The starting design is an antibody Fv, made of the variable domains of a heavy chain (HC) and a light chain (LC), set against a putative Fis-like DNA-binding protein from bacteria.

Target sequence: MTQNNLDSLNETKISLRENVAEVMRHYFASLKGEEPCNVYDFFLDEIEEPLLTVVMKYTRNNQSEAARILGVSRGTLRTMLKKFDML

Starting design: VH: QVQLVQSGAEVKKPGASVKVSCKASGYSLSERSIHWVRQAPGQGLEWMGTISGHGGRLNYAQKFQGRVSMTRDTSTSTVYMELSSLRYEDTAVYYCARFTRMLGKDDDDDDDDSRHYWGQGTLVTVSS VL: QSVLTQPASVSGSPGQSITISCTGTSSDIGDYNPISWYQQHPGKAPKLMIYEDSNRPSGVSSRFSGSKSGNTASLTISGLQAEDEADYYCFSFGFFNTVVFGGGTKLTVL

Backbone model:
Amino acid sequence: MTQNNLDSLNETKISLRENVAEVMRHYFASLKGEEPCNVYDFFLDEIEEPLLTVVMKYTRNNQSEAARILGVSRGTLRTMLKKFDML
Amino acid sequence: QVQLVQSGAEVKKPGASVKVSCKASGYSLSERSIHWVRQAPGQGLEWMGTISGHGGRLNYAQKFQGRVSMTRDTSTSTVYMELSSLRYEDTAVYYCARFTRMLGKDDDDDDDDSRHYWGQGTLVTVSS
Amino acid sequence: QSVLTQPASVSGSPGQSITISCTGTSSDIGDYNPISWYQQHPGKAPKLMIYEDSNRPSGVSSRFSGSKSGNTASLTISGLQAEDEADYYCFSFGFFNTVVFGGGTKLTVL
Repeated sequence: MTQNNLDSLNETKISLRENVAEVMRHYFASLKGEEPCNVYDFFLDEIEEPLLTVVMKYTRNNQSEAARILGVSRGTLRTMLKKFDML
Repeated sequence: QVQLVQSGAEVKKPGASVKVSCKASGYSLSERSIHWVRQAPGQGLEWMGTISGHGGRLNYAQKFQGRVSMTRDTSTSTVYMELSSLRYEDTAVYYCARFTRMLGKDDDDDDDDSRHYWGQGTLVTVSS
Repeated sequence: QSVLTQPASVSGSPGQSITISCTGTSSDIGDYNPISWYQQHPGKAPKLMIYEDSNRPSGVSSRFSGSKSGNTASLTISGLQAEDEADYYCFSFGFFNTVVFGGGTKLTVL
């Protein structure tokens, strides 16, 4: 391994997939004997809410454009917005 | 019709805690977030924090982090705000509220102003 | 905490129009954050007058109008009446359903 390889590794960004795994490992390690529950819905909500927030701001609250960018129907988008008190 | 009805006025000493209740009727607590806002005498409105409808998630204003606790009991349709380590400057009227946000509202949306509500307020006085 | 700036007070005579301003950063007001306006009479809870920058809820007089340009939102009250004397707050949602109030403006009808 050369010094250039080491410098390259120091600049490596952690992928979203790796960050998700790291966050979940930390969550399970922090339970202190409590039983995990509702992990799927909790995690999806942690992802969905900021995603909706950023996309709605990017589109200046244009629901049709936000739905197109997200790859969902406008009806699906509106259900998600209602879930997070955005509509 | 949606109503938010709060517990009565309280007098507390510095260092104590107060727990204010807010009973919601006309809808399920799981449908909409409840916010807590206070107003000291002669002062403006100050947001303290939110408990979400979906998932009961908490978000506290930084000023109150560590001193405020918000909980809910969906079976009694009641939300609670507890403020600990009370100081003289915590004397205020405390409101629970349901705020309306309608991002990208159009003709398909209900524009009824009944989608936002305030409780009647709870005076908390902190004195020796 | 508040990043929405309002004048401390404004005044006008009956029948006149007045405008209350609310200024913030682009992240607080701009096209991304719709502004609401609350009216509060002494001893009462606030009442929503304008939502989503310019929409009036049912039952709010057409004398109240809202607008937004750049980083400034405005509440305009035409045909001032004695009962308009109150405190007025601009309001927006922050990130993750957090809330920001303006400092409030006391309107006096002379």

Residues are numbered sequentially along each chain, not by an antibody scheme. Every structure here is computed, and effects on binding are judged from those models rather than measured.

The HC loops CDR-H1 and CDR-H3 hold the target's C-terminal tail, D85 to L87, largely through hydrogen bonds, while acidic residues in CDR-H3 pair with target R74 and R78. CDR-H2 meets target D45, E46 and K83. The LC lies along the target from E49 to R60, mostly using aromatic side chains. This design is the current lead until a mutant ranks better.

## Mutant 1: LC position 31

Q: What does LC D31E do in CDR-L1?

A: It is predicted to be very damaging. LC D31 forms a salt bridge with target R60, whereas the mutant cannot be placed reliably on the target. Glutamate keeps the charge and adds just one carbon, so the size of the setback is unexplained.

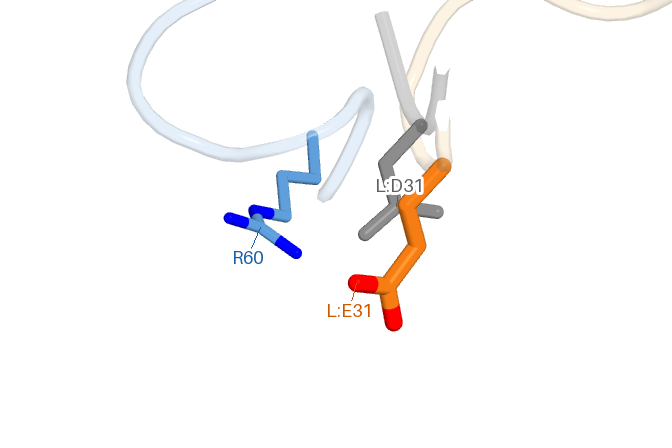
LC D31E near target R60, with the mutant laid onto the earlier pose and, as in all close-ups, the old side chain gray, the new one orange and target residues blue. Here and below, any dashes link polar atoms that lie close in one sampled model; the description keeps to bonds found in a majority of the models.

## Mutant 2: HC position 101

Q: How does HC R101Q fare in CDR-H3?

A: It ranks better and becomes the current lead. The arginine hydrogen-bonds to the backbone of target D85 and rests against M86. Glutamine gives up those contacts but keeps the backbone pairing with target L87. The contacts do not explain the gain, though they suggest that a positive charge is unnecessary here.

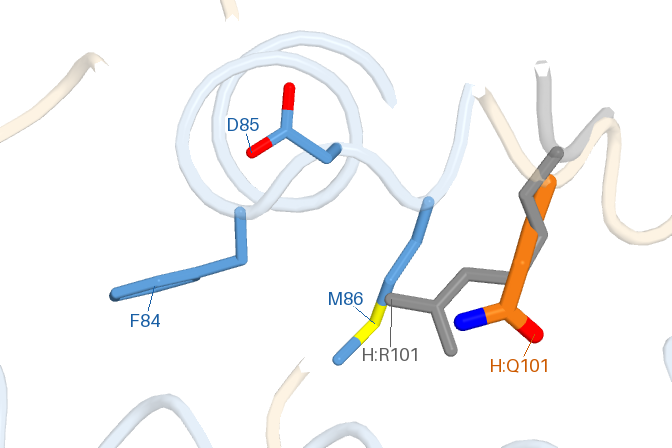
HC R101Q beside target F84, D85 and M86.

## Mutant 3: HC positions 100 and 102

Q: What comes of HC T100V+M102L in CDR-H3?

A: The pair is predicted to be neutral and is not kept. HC T100 only grazes target L87, while the greasier valine settles against it. At HC 102, methionine's contact with L87 gives way to a backbone hydrogen bond between leucine and target M86. HC R32 also reaches the backbone of target K82. The trades seem to cancel.

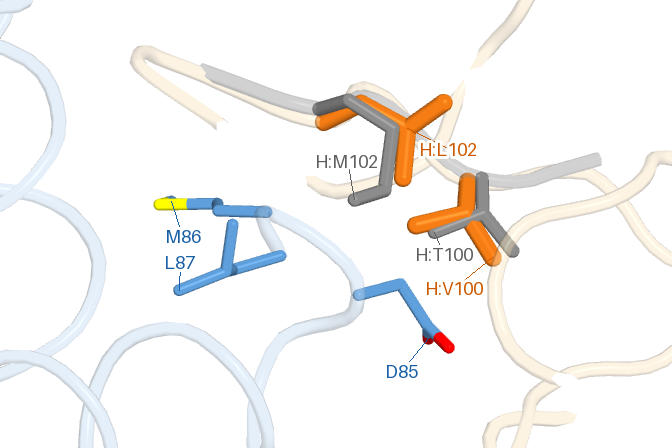
HC T100V+M102L alongside target D85, M86 and L87.

## Mutant 4: HC positions 32 and 54

Q: How does the design respond to HC R32F+H54Y, in CDR-H1 and CDR-H2?

A: It ranks far worse, with no trustworthy model of the complex. In the current lead, HC R32 hydrogen-bonds to the backbone of target L87, and HC H54 bonds to target D45 while leaning on K83. Phenylalanine's ring cannot replace arginine's bond, and tyrosine may be too long for histidine's place. Either change could be responsible.

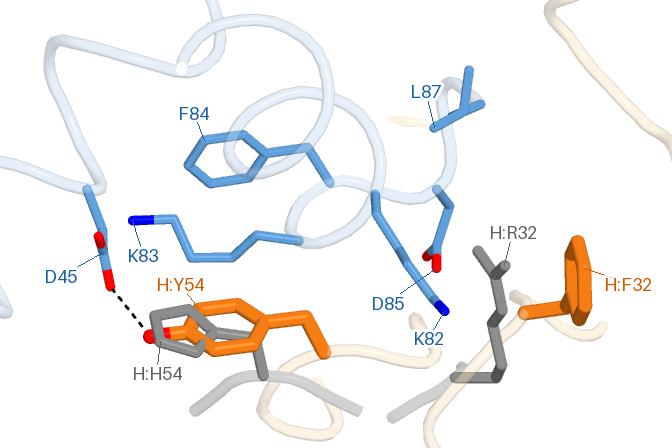
HC R32F+H54Y among target D45, K82 to D85, and L87.

## Mutant 5: HC positions 104 and 106

Q: What follows from HC G104P+D106A in CDR-H3?

A: The predicted effect is strongly deleterious. HC G104's backbone bond to target Q63 and HC D106's salt bridge to target R74 vanish, and neither replacement stays in touch with the target. HC M102 picks up target N61, but HC L103 leaves M56 and N61, and HC Q101 loses L87. Proline restricts the backbone and alanine has no charge, so both shape and attraction may suffer.

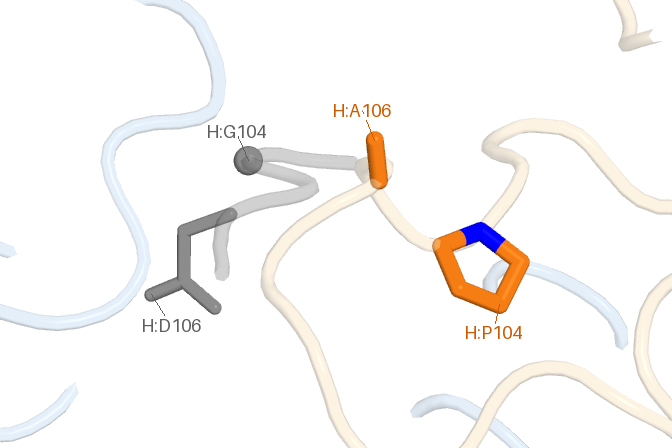
HC G104P+D106A, with the old binder laid onto the new pose and no target residue near enough to draw.

## Mutant 6: LC position 96

Q: What is the effect of LC F96Y in CDR-L3?

A: It is predicted to be harmless but no improvement, so F96 stays. Both rings sit against target E49 and P50, and the added hydroxyl finds no partner. Elsewhere, LC Y32 gains a hydrogen bond to target R60, while HC L103 loses M56 and HC D108 loses its salt bridge to R74. Either ring appears to suit this helix surface.

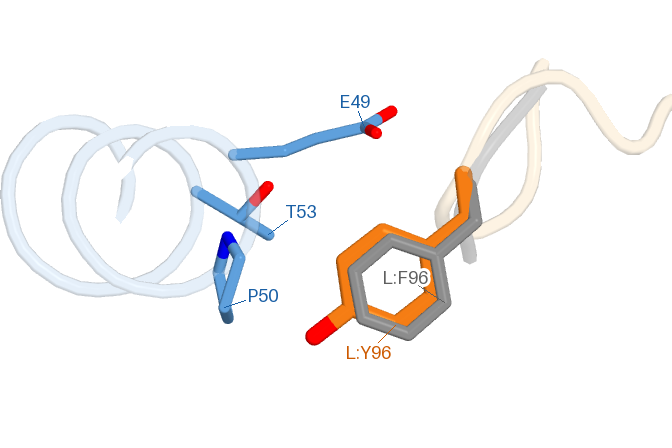
LC F96Y against target E49, P50 and T53.

## Mutant 7: HC position 101

Q: Where does HC Q101Y leave the design?

A: It ranks far worse. Tyrosine hydrogen-bonds to target N61 and contacts M86, in place of glutamine's backbone bond to L87. Nearby, HC L103 loses its hold on target M56, N61 and Q63. The rigid ring probably displaces L103, which the more flexible arginine and glutamine leave seated.

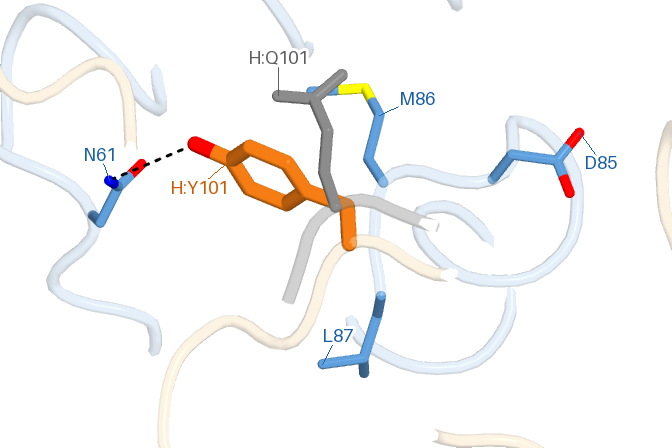
HC Q101Y with target N61, D85, M86 and L87.

## Mutant 8: HC position 106 and LC position 32

Q: What happens with HC D106Y+LC Y32V, in CDR-H3 and CDR-L1?

A: The combination is predicted to be harmful. LC V32 preserves tyrosine's contact with target R60 and its backbone bond to N61, and LC D31 gains a salt bridge to R60. HC Y106, however, forfeits the salt bridge to target R74 and finds no lasting substitute. HC D109 also loses R78, and HC L103 loses M56. Weaker charge pairing is a plausible cause, though valine may contribute.

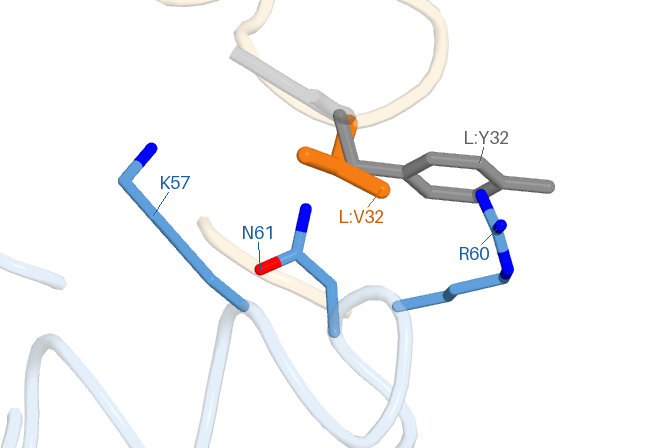
LC Y32V next to target K57, R60 and N61.

## Mutant 9: HC positions 32 and 57

Q: How does HC R32P+R57G perform, in CDR-H1 and CDR-H2?

A: It is predicted to be severely damaging, and its position on the target is uncertain. HC R32 had bonded to the backbone of target L87, while HC R57 had only brushed D45 and E46. Removing both arginines may weaken attraction to this acidic region, and proline and glycine may also reshape the loops.

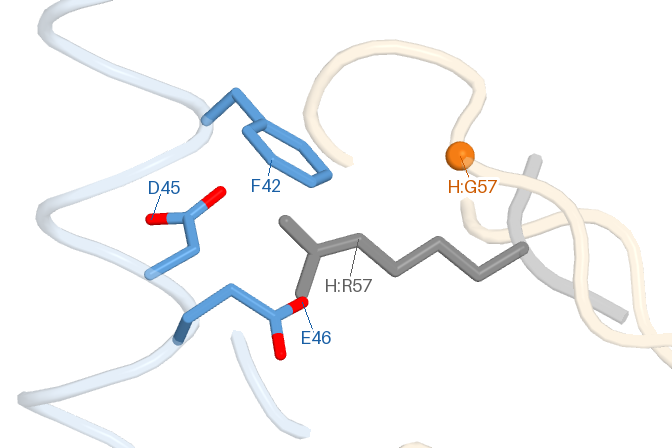
HC R57G near target F42, D45 and E46.

## Mutant 10: HC positions 33 and 54

Q: What results from HC S33Y+H54W, in CDR-H1 and CDR-H2?

A: This mutant ranks far worse. HC Y33 keeps the backbone bond to target D85 and adds contacts with E49 and F84, but loses serine's side-chain bond to D85. HC W54 still rests on target K83, without histidine's bond to D45. Despite gains elsewhere, HC D109 loses R78 and LC N97 loses D85. Extra bulk seems a poor exchange for well-placed hydrogen bonds.

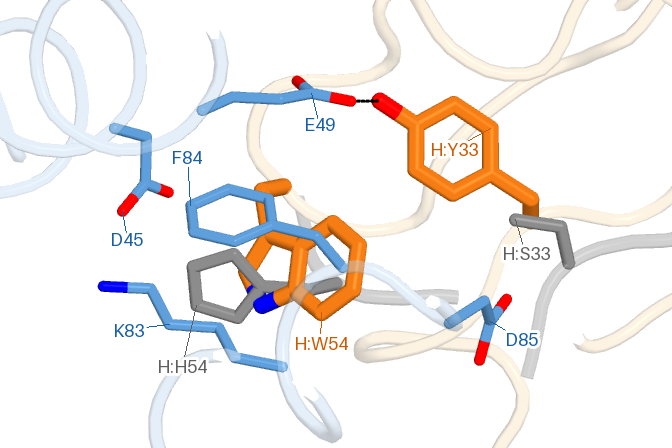
HC S33Y+H54W facing target D45, E49, K83, F84 and D85.

## Mutant 11: HC positions 52 and 55

Q: What does HC S52R+G55N do in CDR-H2?

A: It is predicted to be advantageous, and both changes enter the current lead. Neither original residue keeps contact with the target. HC R52 now forms salt bridges with target E49 and D85, lies against F84 and bonds to its backbone, while HC N55 hydrogen-bonds to target D45. Contacts along the tail reshuffle, with HC Q101 and M102 releasing L87 and M102 pairing with M86. Supplying donors to an acidic patch probably explains the gain, although neither change is tested alone.

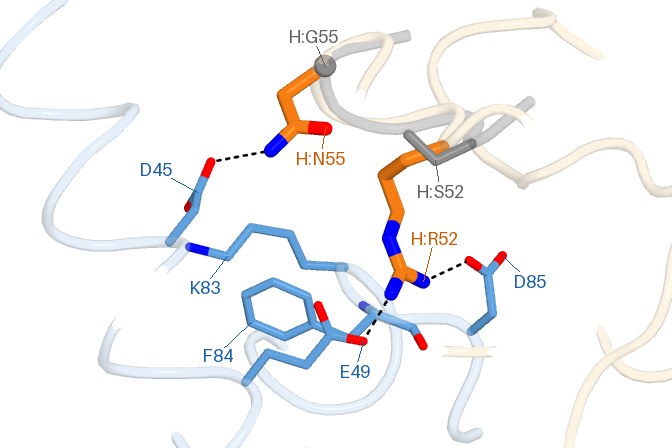
HC S52R+G55N facing target D45, E49, K83, F84 and D85.

## Mutant 12: HC position 104 and LC position 52

Q: How does HC G104K+LC E52R fare, in CDR-H3 and CDR-L2?

A: The prediction is that it is deleterious. HC K104 only skims target N61 and Q63, losing glycine's backbone bond to Q63, and HC L103 loses Q63 and M56. LC R52 drops glutamate's hydrogen bond to target N61. Long, positive side chains may fit poorly near this target loop, which already carries R60.

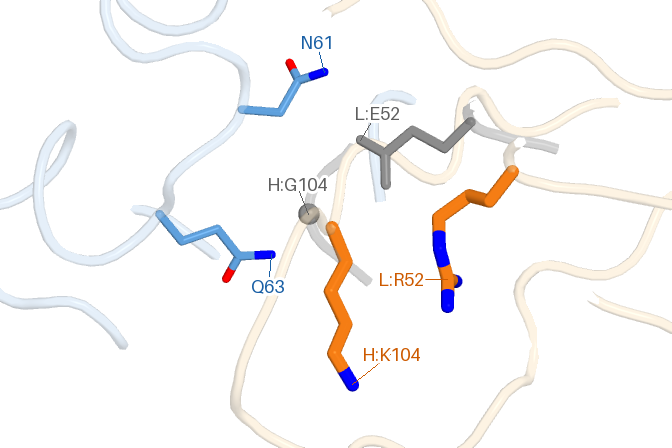
HC G104K+LC E52R around target N61 and Q63.

## Mutant 13: HC positions 32 and 106

Q: What comes of HC R32S+D106Y?

A: It ranks worse. HC S32 bonds to target D85, replacing arginine's bonds to the backbone of K82 and L87, which serine is probably too short to span. HC Y106 again gives up the salt bridge to target R74. HC D109 also loses L87, and LC E52 loses N61. The blame cannot be divided between the changes.

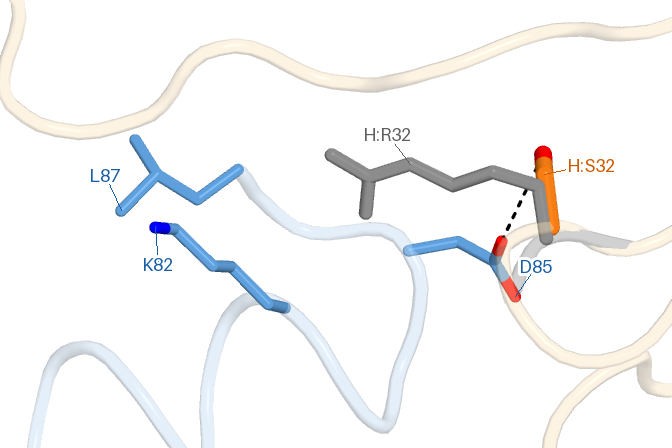
HC R32S with target K82, D85 and L87.

## Mutant 14: HC position 99 and LC position 31

Q: What is the effect of HC F99I+LC D31E, in CDR-H3 and CDR-L1?

A: The pair is predicted to be beneficial and joins the current lead. Before and after, HC 99 only grazes target D85, and LC 31 only grazes target K57. Elsewhere, LC E52 closes against target N61 and LC F95 against V54, while LC F96 loses E49. The gain may be indirect, and these contacts do not clearly explain it. LC D31E did badly in mutant 1, when aspartate was paired with R60, so its effect appears to depend on the surrounding design.

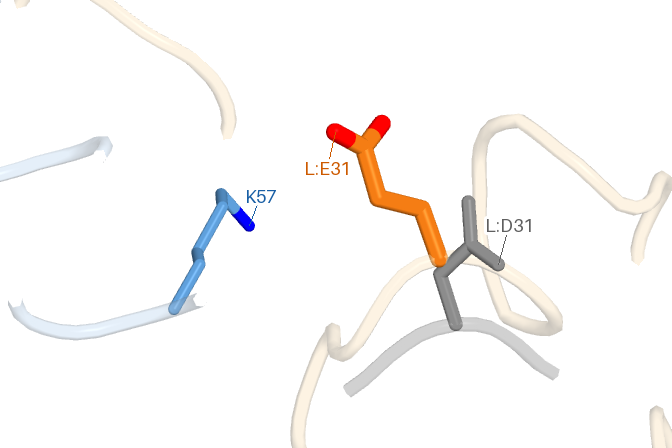
LC D31E near target K57.

## Mutant 15: LC position 97

Q: How does the design respond to LC N97A in CDR-L3?

A: It ranks worse. Asparagine lightly touches target E49, F84 and D85, whereas alanine brushes only E49. HC H54 gains contacts, but HC R57 loses its packing against target E46, LC Y32 against N61 and LC F95 against V54. LC N97 may help position its neighbours despite its own faint contact.

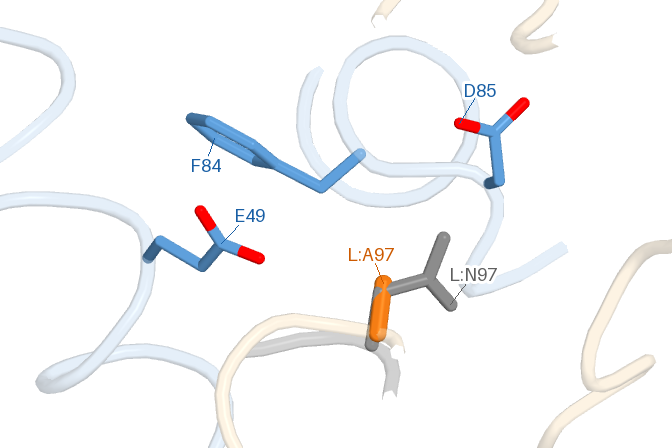
LC N97A beside target E49, F84 and D85.

## Mutant 16: HC positions 102 and 104

Q: What follows from HC M102I+G104Y in CDR-H3?

A: It is predicted to be highly harmful. HC Y104 reaches target R78 and L87 but gives up glycine's bond to Q63. HC I102 loses methionine's backbone pairing with target M86, and HC L103 loses its backbone bonds to both Q63 and M86. A branched residue at 102, a large one at 104, or both may pull the loop out of alignment.

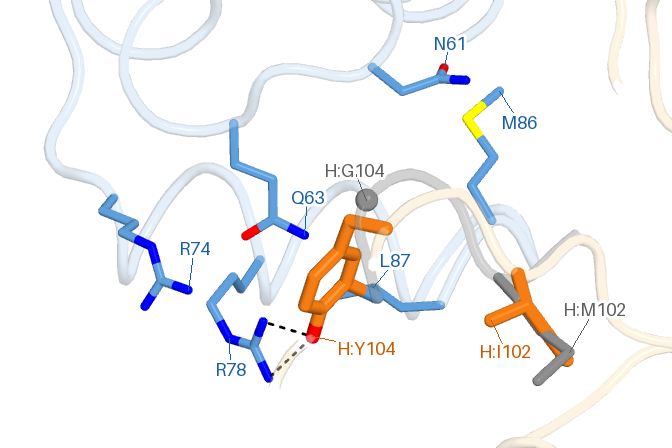
HC M102I+G104Y among target N61, Q63, R74, R78, M86 and L87.

## Mutant 17: HC positions 57 and 108

Q: What happens with HC R57P+D108E, in CDR-H2 and CDR-H3?

A: The mutant ranks far worse. HC 108 has no persistent target contact with either side chain. HC P57 trades arginine's salt bridge to target E46 for contact with F42. Nearby, HC R52 loses its bonds to target F84 and D85, and HC N55 loses D45. Proline probably distorts CDR-H2, outweighing gains such as a salt bridge from LC E31 to target R60.

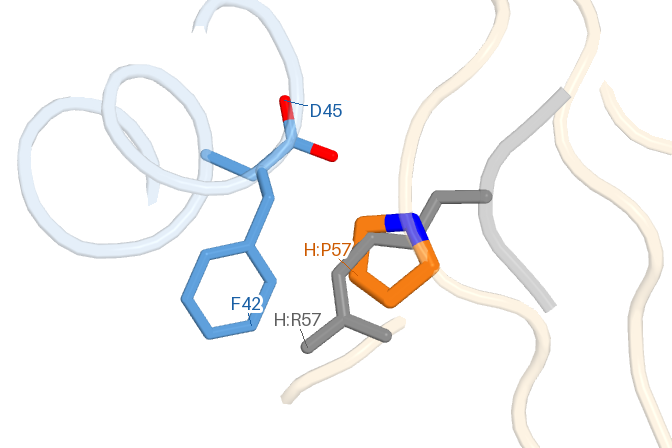
HC R57P near target F42 and D45, with the old binder laid onto the new pose.

## The resulting design

The best design overall is mutant 14, carrying HC S52R+G55N+F99I+R101Q and LC D31E. It ranks far better than the start, and its interface is predicted with confidence.

Final design: VH: QVQLVQSGAEVKKPGASVKVSCKASGYSLSERSIHWVRQAPGQGLEWMGTIRGHNGRLNYAQKFQGRVSMTRDTSTSTVYMELSSLRYEDTAVYYCARITQMLGKDDDDDDDDSRHYWGQGTLVTVSS VL: QSVLTQPASVSGSPGQSITISCTGTSSDIGEYNPISWYQQHPGKAPKLMIYEDSNRPSGVSSRFSGSKSGNTASLTISGLQAEDEADYYCFSFGFFNTVVFGGGTKLTVL

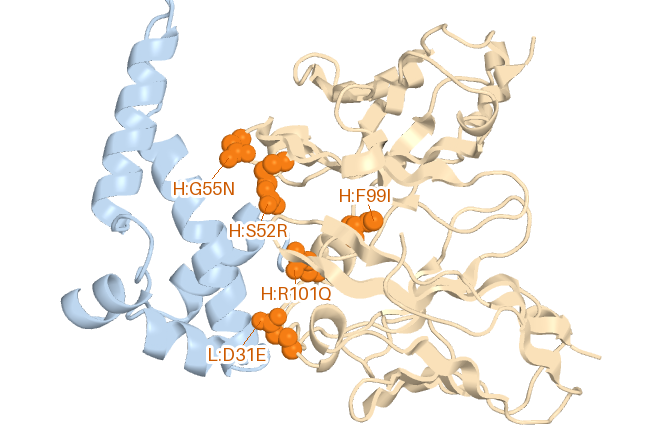
The whole final complex, with the target pale blue, the binder pale orange and the side chains that differ from the start as orange spheres.

## What this target wants

At the target's acidic patch of D45, E46, E49 and D85, the predictions favor positive charges and hydrogen-bond donors: arginine at HC 52 and 57, serine at HC 33, histidine at HC 54 and asparagine at HC 55. They also favor HC R32 reaching the backbone of target K82 and L87.

Along the target's tail and its loop around N61, they favor an undisturbed CDR-H3 backbone, with glutamine at HC 101, methionine or leucine at 102, leucine at 103 and glycine at 104. Aspartates at HC 106 and 109 complement target R74 and R78. On the LC, aromatic rings at 32, 95 and 96 cover the target from P50 to N61, supported by E52 and N97.

The models argue against tyrosine at HC 101 and against shortening LC N97 to alanine. Mutants with proline in the contacting HC loops, larger residues at HC 33, 54 or 104, or no charge at HC 32, 57 or 106 also rank worse, though those lessons come from paired changes and are less certain. Throughout, the predictions favor adding polar contacts from unused positions while leaving the existing hydrogen bonds around Q63, D85 and M86 largely in place.